# Fitting a minibinder to a ricin-type beta-trefoil lectin protein

This site on a ricin-type beta-trefoil lectin protein from Actinoplanes posed a mixed chemical problem: a binder had to cover aromatic and aliphatic side chains without stranding the polar groups among them. All structures and binding changes described here were computed, not measured at the bench.

Target sequence: MNSWSKLRKWAAMTVIATIAVLVQPPQAAQAAVRWRIENYYYAGRCADGNSGAGGQAYIWSCVRATNQYFYFEPIEGYWRMRNVKTGLCLGSNGTAGFSPIYNLPCDGNWATHWAMHLMTSSGGRDYYTIQPRYLPAFTNCFTPSGGTNGVGLFMDTCVSEPDYWTWYQV

Starting binder, 76 residues: MITFDEYMQLMVEKGLPPGLRRGFDPNASDEEYEKQAEKRVKILRRNFEKVGLSEEEQESLIKELKEYWEEERKKQ

Folding the sequences together gives this model.
């Protein structure tokens, strides 16, 4: 048993090493593109994750700060929005109706998986609703409860322009 | 044949803005649905060109997405 199992282990290691060489990622050093997420209705207000782990995300005046910058990551045909400062993802554990948006671990949980639906274009930008993976389309939309700095972000019934967002590189 | 997930990865590599999978407004009329679908296809083709997809790859993804949008619409 020992000699045969050692031979199989050596052959598997050689095959794995060969495969790893053939599937090496492209040349590194491409910086991940960072995006700011700005509200359509409350122009000049951006999604902000400075509340940290388990805290509620909010809107704030759009500033040059990494807590307002996000990576968009493909996952199973949806998007995660990973905060550049914290490494956490915007997510909600809510069902239909009013639910806060939190800074959550970026894992396989559908709570952090979002779809974007184009609503309108204005001023050379496209504006979208941001909707949770785990609910039917247009059940809940990513929205602020008002327009002032520090107002929390929520999922709530998709009804109007405060639900619309654009993103641009920073 | 390229998958939509592979296309999304190419979008990230090219720095293109995310978007355009979700279904349509369940209250949209047939006319409004068709207008929204046409606009989405136009944006998709522009992005497909930017990431260098072949005509065959583009048509395959457009077909897949139209089927997805029709299915999502029926759930409403």

Each trial made substitutions in the running best, initially this starting binder.

## The binder's long loop and its surroundings

Trial 1 changed glycine 15 to glutamine, proline 17 to phenylalanine and arginine 21 to glutamine, which was predicted to reduce affinity. The original residues had contacted the target's Gln169, Trp35 and Gly77, respectively. The variant could not be placed reliably, leaving the cause unclear.

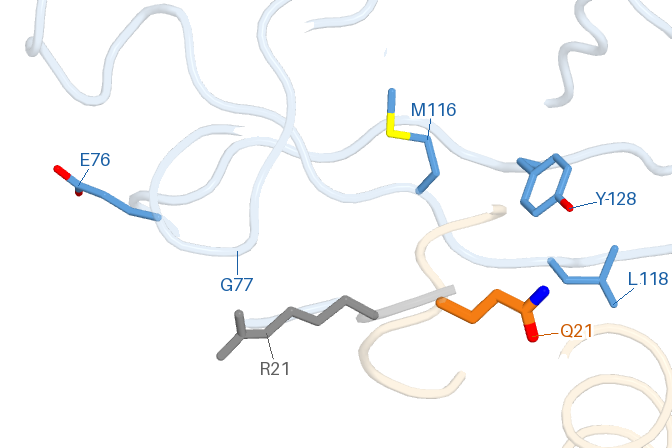
Arginine 21 to glutamine, with the old side chain gray, the new one orange, and target residues including Gly77 and Met116 blue. In every panel, a dashed line is a polar contact in that particular model; some don't hold up in repeat predictions, and the text doesn't count them.

Trial 2, glutamine 36 to aspartate with glutamine 76 to lysine, gave weaker predicted binding than the running best. Both glutamines had only grazed the target, and no dependable pose emerged to explain the loss.

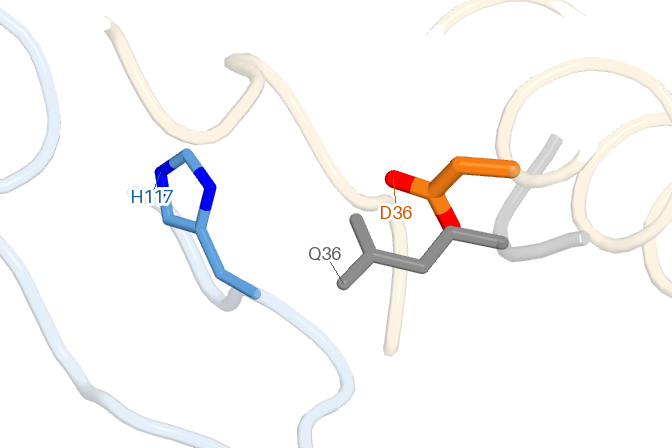
Glutamine 36 to aspartate, beside target His117.

In trial 3, arginine 21 to histidine and arginine 22 to phenylalanine were expected to tighten binding, and both were kept. In a shifted pose, binder His21 retained the hydrogen bond to target Gly77, packed against Tyr78 and Ala115, and paired backbones with Met116. Binder Phe22 gave up arginine's hydrogen bonds, and binder Arg40 let go of target His117. The reseated loop apparently outweighed those losses.

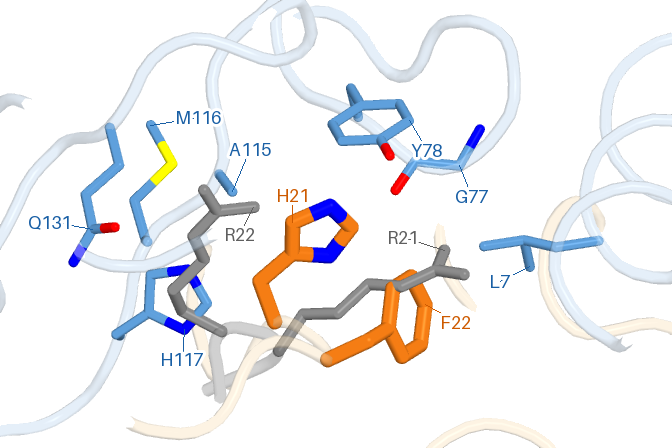
Arginine 21 to histidine and arginine 22 to phenylalanine, with target Gly77, Tyr78, Met116 and His117.

## The helices flanking the loop

Predicted affinity improved in trial 4 after leucine 20 to proline and isoleucine 43 to lysine, and both were carried forward. Binder Pro20 lay against target Tyr128, whereas leucine had met Leu118. Binder Lys43 packed against target Leu118, which isoleucine had only brushed, and formed a salt bridge with Asp126. Lysine plausibly suited this spot because its hydrocarbon stem ends in a positive charge.

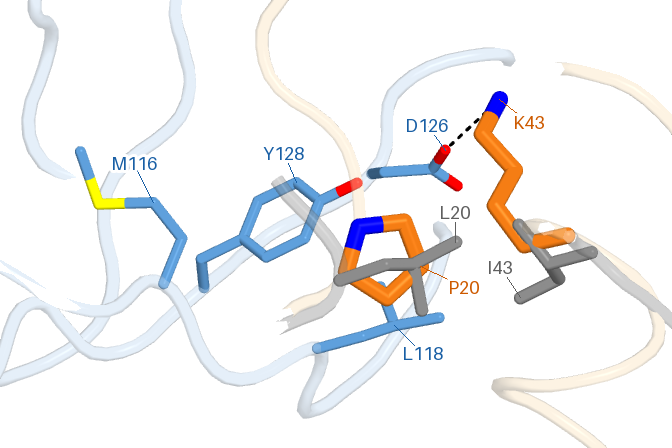
Leucine 20 to proline and isoleucine 43 to lysine, with target Leu118, Asp126 and Tyr128.

For trial 5, aspartate 5 to glutamate and lysine 43 to isoleucine, binding was expected to fall. Binder Glu5 preserved the hydrogen bonds to the target backbone at Glu76 and Gly77. Binder Ile43 still covered target Leu118 but could form no salt bridge, the likelier cause.

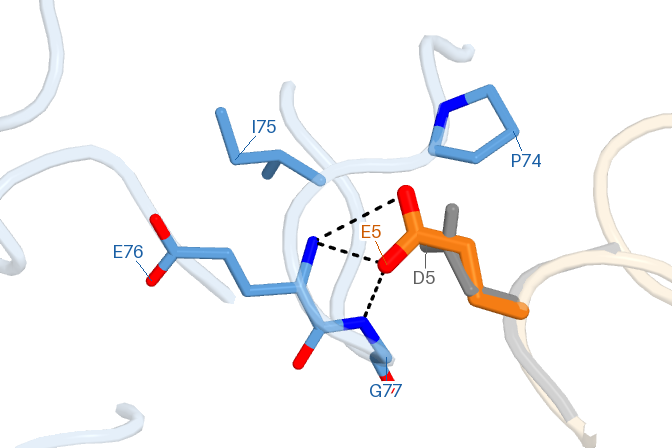
Aspartate 5 to glutamate, beside target Glu76 and Gly77.

In trial 6, phenylalanine 4 to threonine, proline 26 to tryptophan and lysine 43 to glutamine made the modelled binder far less sticky. Binder Gln43 offered target Asp126 only a neutral hydrogen bond and left Leu118, while binder Trp26 lost proline's packing against target Phe138. The pose also moved, so blame was hard to assign.

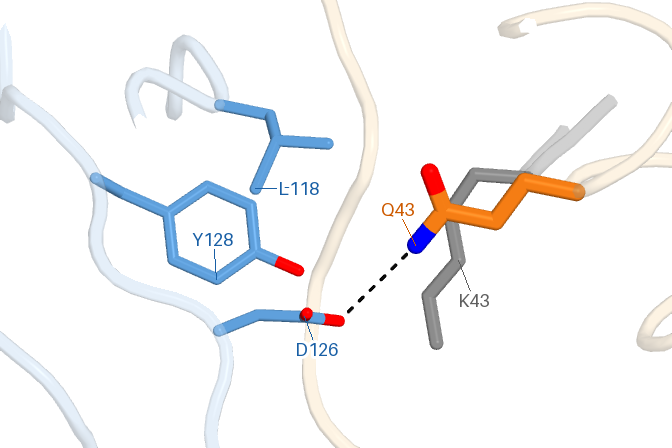
Lysine 43 to glutamine, with target Leu118, Asp126 and Tyr128.

## The aromatic patch and the helix contacts

Incorporating proline 18 to alanine and phenylalanine 22 to threonine in trial 7 was predicted to reduce affinity sharply. Binder Pro18 had nestled against target Phe72, Trp79 and Trp167, and binder Phe22 against target Tyr78. No reliable pose remained, perhaps because the smaller side chains covered these aromatics poorly.

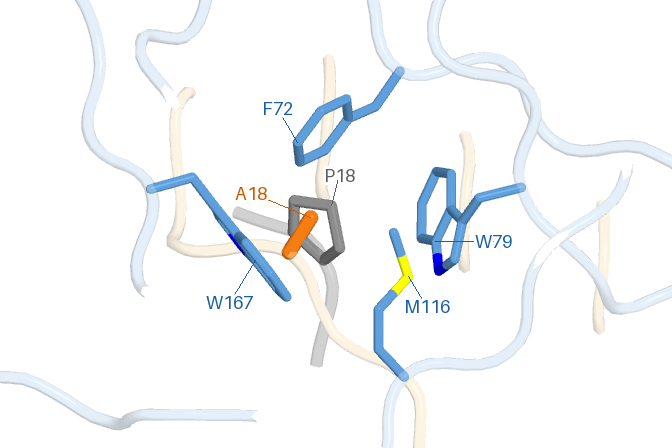
Proline 18 to alanine, with target Phe72, Trp79 and Trp167.

Trial 8, phenylalanine 4 to isoleucine with lysine 43 to glutamate, was computed to bind more weakly than the running best. Binder position 4 stayed marginal, while Glu43 lost the salt bridge and may have been repelled by target Asp126. Binder Lys39 and Arg40 also lost their contacts with target Leu118.

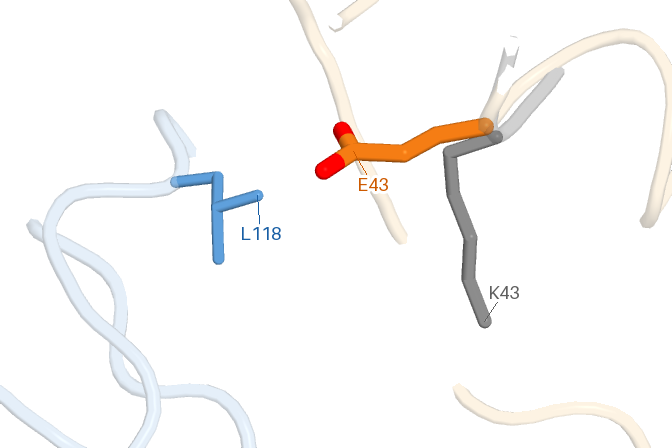
Lysine 43 to glutamate near target Leu118, with the old binder laid onto the new pose.

In trial 9, methionine 8 to serine, phenylalanine 22 to leucine and arginine 40 to valine were expected to loosen binding. Methionine had spanned target Pro74, Gly77, Tyr78 and Trp79, whereas serine reached only Pro74 and Trp79. Binder Leu22 lost target Tyr78, and binder Val40 lost the hydrogen bond to the backbone of target Leu118. Any of these could have contributed.

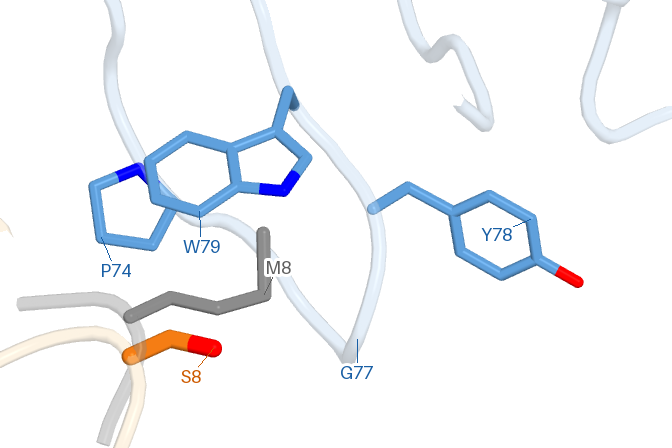
Methionine 8 to serine, with target Pro74, Gly77, Tyr78 and Trp79.

Predicted affinity dropped in trial 10 after aspartate 5 to glutamate, histidine 21 to methionine and lysine 43 to isoleucine. Binder Met21 kept the backbone pairing with target Met116 and found new packing, but binder positions 5 and 21 both lost their hydrogen bonds to target Gly77, and the salt bridge disappeared. Nonpolar contact seemingly could not replace these polar links.

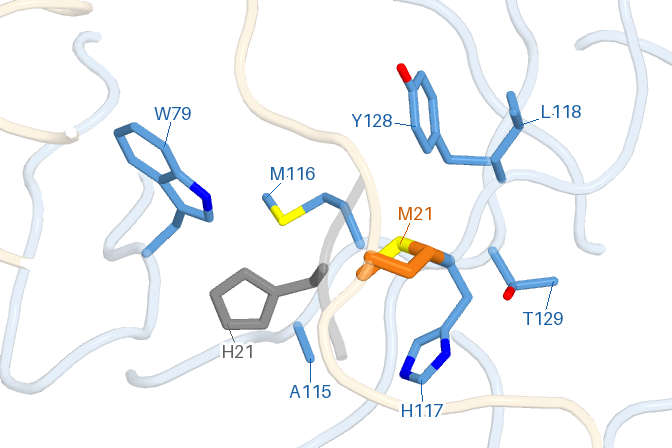
Histidine 21 to methionine, with target Met116, His117, Leu118 and Tyr128.

For trial 11, aspartate 5 to histidine, leucine 16 to tryptophan and proline 17 to tryptophan, binding was expected to fall steeply. The variant had no trustworthy pose. Two indoles may have crowded target Trp35, where the proline had rested, or histidine may have disrupted aspartate's hydrogen bonds to the target backbone.

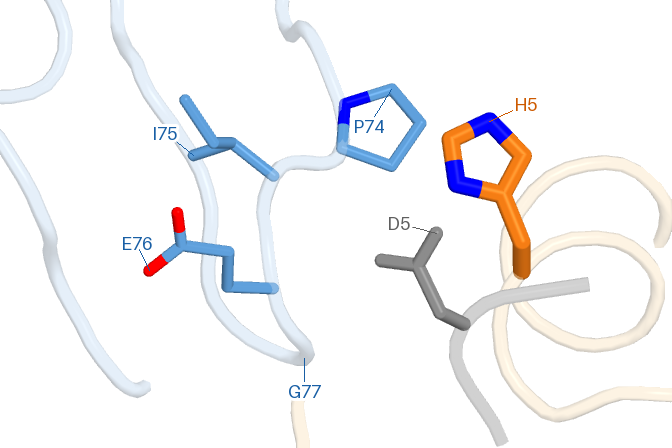
Aspartate 5 to histidine, beside target Glu76 and Gly77.

In trial 12, aspartate 5 to isoleucine and proline 18 to valine left the binder far less sticky in the prediction. Again its placement was uncertain. An isoleucine side chain cannot hydrogen-bond to target Glu76 or Gly77, and branched valine may have fitted the aromatic patch less well than proline's ring.

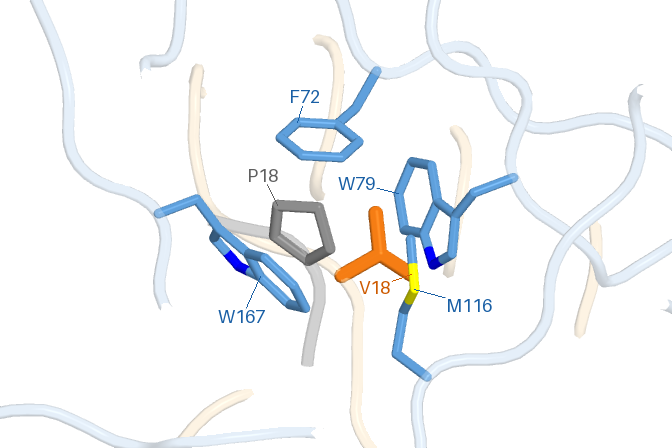
Proline 18 to valine near target Phe72, Trp79 and Trp167, with the variant laid onto the earlier design's pose.

Trial 13 introduced proline 18 to phenylalanine and aspartate 25 to isoleucine, which was predicted to cut affinity greatly. Binder Asp25 had rested against target Phe138, but the new contacts could not be established. Small, branched and aromatic replacements for binder Pro18 had now all fared badly, suggesting that its shape and rigidity mattered, although none was tested alone.

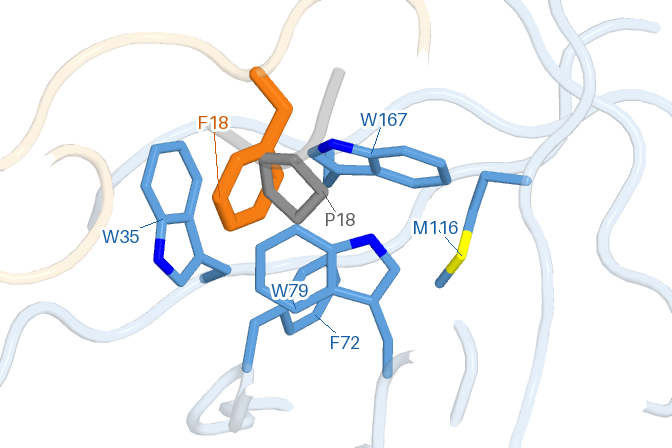
Proline 18 to phenylalanine, with target Trp35, Phe72, Trp79 and Trp167.

Trial 14, methionine 8 to serine with phenylalanine 24 to tyrosine, gave far weaker predicted binding than the running best. Serine again failed to reach target Gly77 and Tyr78, binder Tyr24 remained peripheral, and binder Lys39 left target Leu118. Lost methionine packing was a plausible cause, though the contacts did not explain why the drop exceeded that in trial 9.

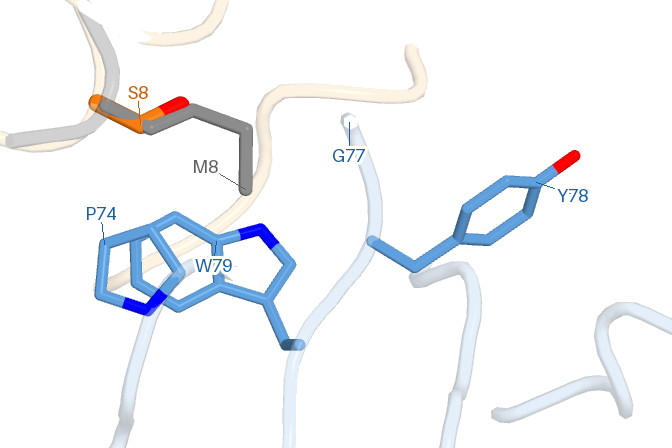
Methionine 8 to serine, beside target Pro74, Gly77, Tyr78 and Trp79.

## Along the target strand from Ala115 to Met119

In trial 15, histidine 21 to leucine and glycine 23 to leucine were expected to weaken binding. Unlike glycine, binder Leu23 packed against target Ala115, His117, Gln131 and Ala137. Binder Leu21, however, lost the hydrogen bonds to target Gly77 and Met116, which probably cost more than the new packing returned.

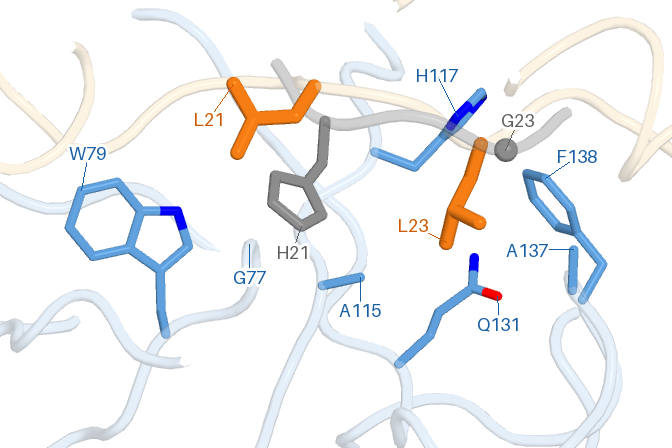
Histidine 21 to leucine and glycine 23 to leucine, with target Gly77, Ala115, His117 and Gln131.

Predicted affinity improved in trial 16 after phenylalanine 24 to tyrosine and lysine 39 to arginine, giving a new running best. Binder Arg39 kept the packing against target Leu118 and added a hydrogen bond to the backbone of Met119. That bond seemed the likelier benefit, since binder Tyr24 only skimmed the surface and binder Pro26 slipped off target Phe138.

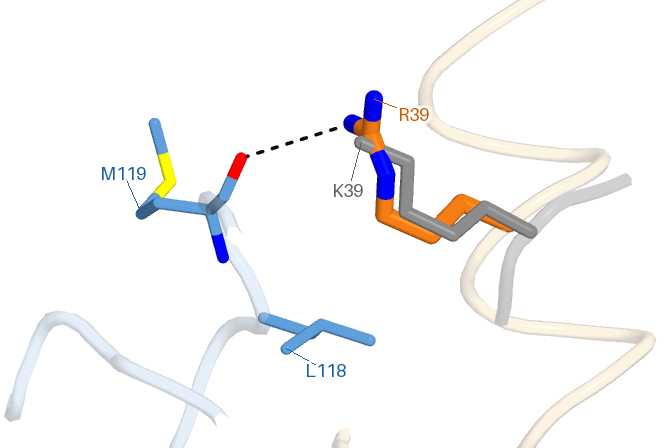
Lysine 39 to arginine, with target Leu118 and Met119.

For trial 17, aspartate 25 to asparagine, arginine 40 to valine and lysine 50 to alanine, binding was expected to hold about level, and the running best stood. Binder Asn25 still met target Phe138, and binder position 50 made no lasting contact. Valine lost the hydrogen bond to target Leu118, perhaps offset by new packing elsewhere against target Trp35, Trp79 and His117.

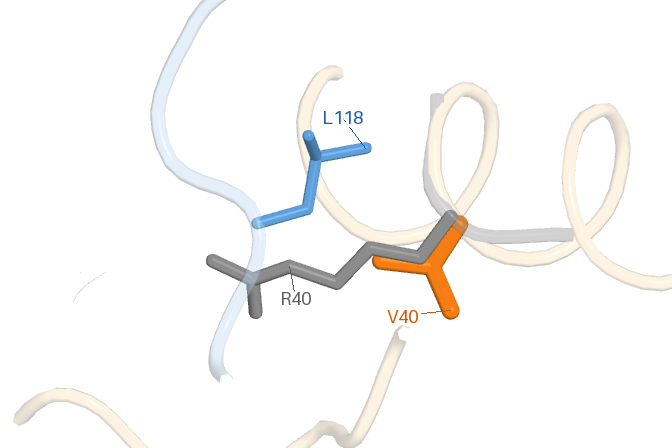
Arginine 40 to valine near target Leu118, with the old binder laid onto the new pose.

In trial 18, glycine 23 to leucine, arginine 40 to valine and serine 60 to histidine made the modelled binder stickier, and all were kept. Where glycine had hardly made contact, binder Leu23 covered target Ala115, His117 and Gln131, and its backbone hydrogen-bonded to His117. Binder Val40 and His60 made no persistent target contact, so the gain probably came from leucine, this time with binder His21 intact.

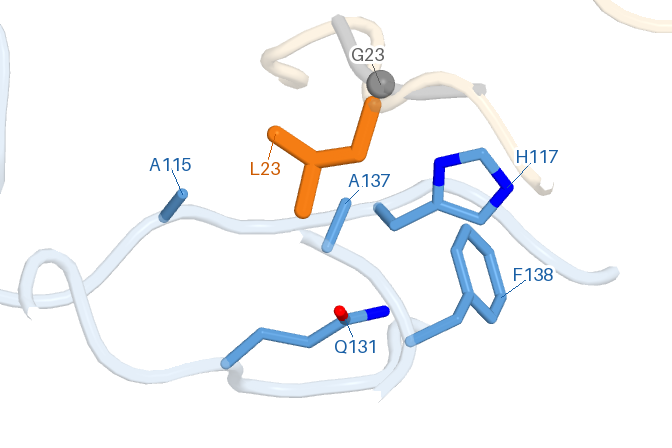
Glycine 23 to leucine, with target Ala115, His117 and Gln131.

## The whole interface

The design from trial 18 was the overall best, with a confidently modelled interface and far better predicted binding than the start.

Final binder: MITFDEYMQLMVEKGLPPGPHFLYDPNASDEEYEKQAERVVKKLRRNFEKVGLSEEEQEHLIKELKEYWEEERKKQ

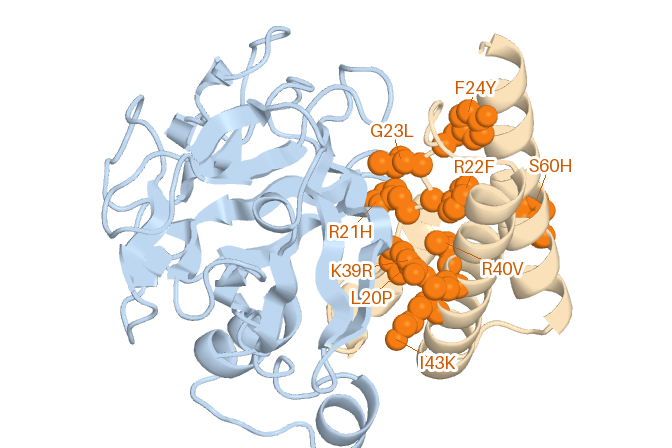
The final complex, with the target pale blue, the binder pale orange, and side chains that differ from the start as orange spheres.

Because substitutions always came in groups, the preferences at single positions remain inferences. For nonpolar contact, the predictions favored a compact proline at binder position 18 against target Phe72, Trp79 and Trp167, a long methionine at binder position 8 across target Pro74, Tyr78 and Trp79, and a leucine at binder position 23 over target Ala115 and His117.

For polar contact, they favored binder Asp5 and His21 bonding to the target backbone around Gly77 and Met116, and a positive Lys43 on the binder opposite target Asp126. Binder Pro20, Phe22 and Arg39 also accompanied gains, though the hydrogen bond from Arg39 did not persist in the final model. The predictions disfavored designs that replaced binder Pro18, shortened Met8, made position 21 nonpolar, or removed or reversed the charge at position 43.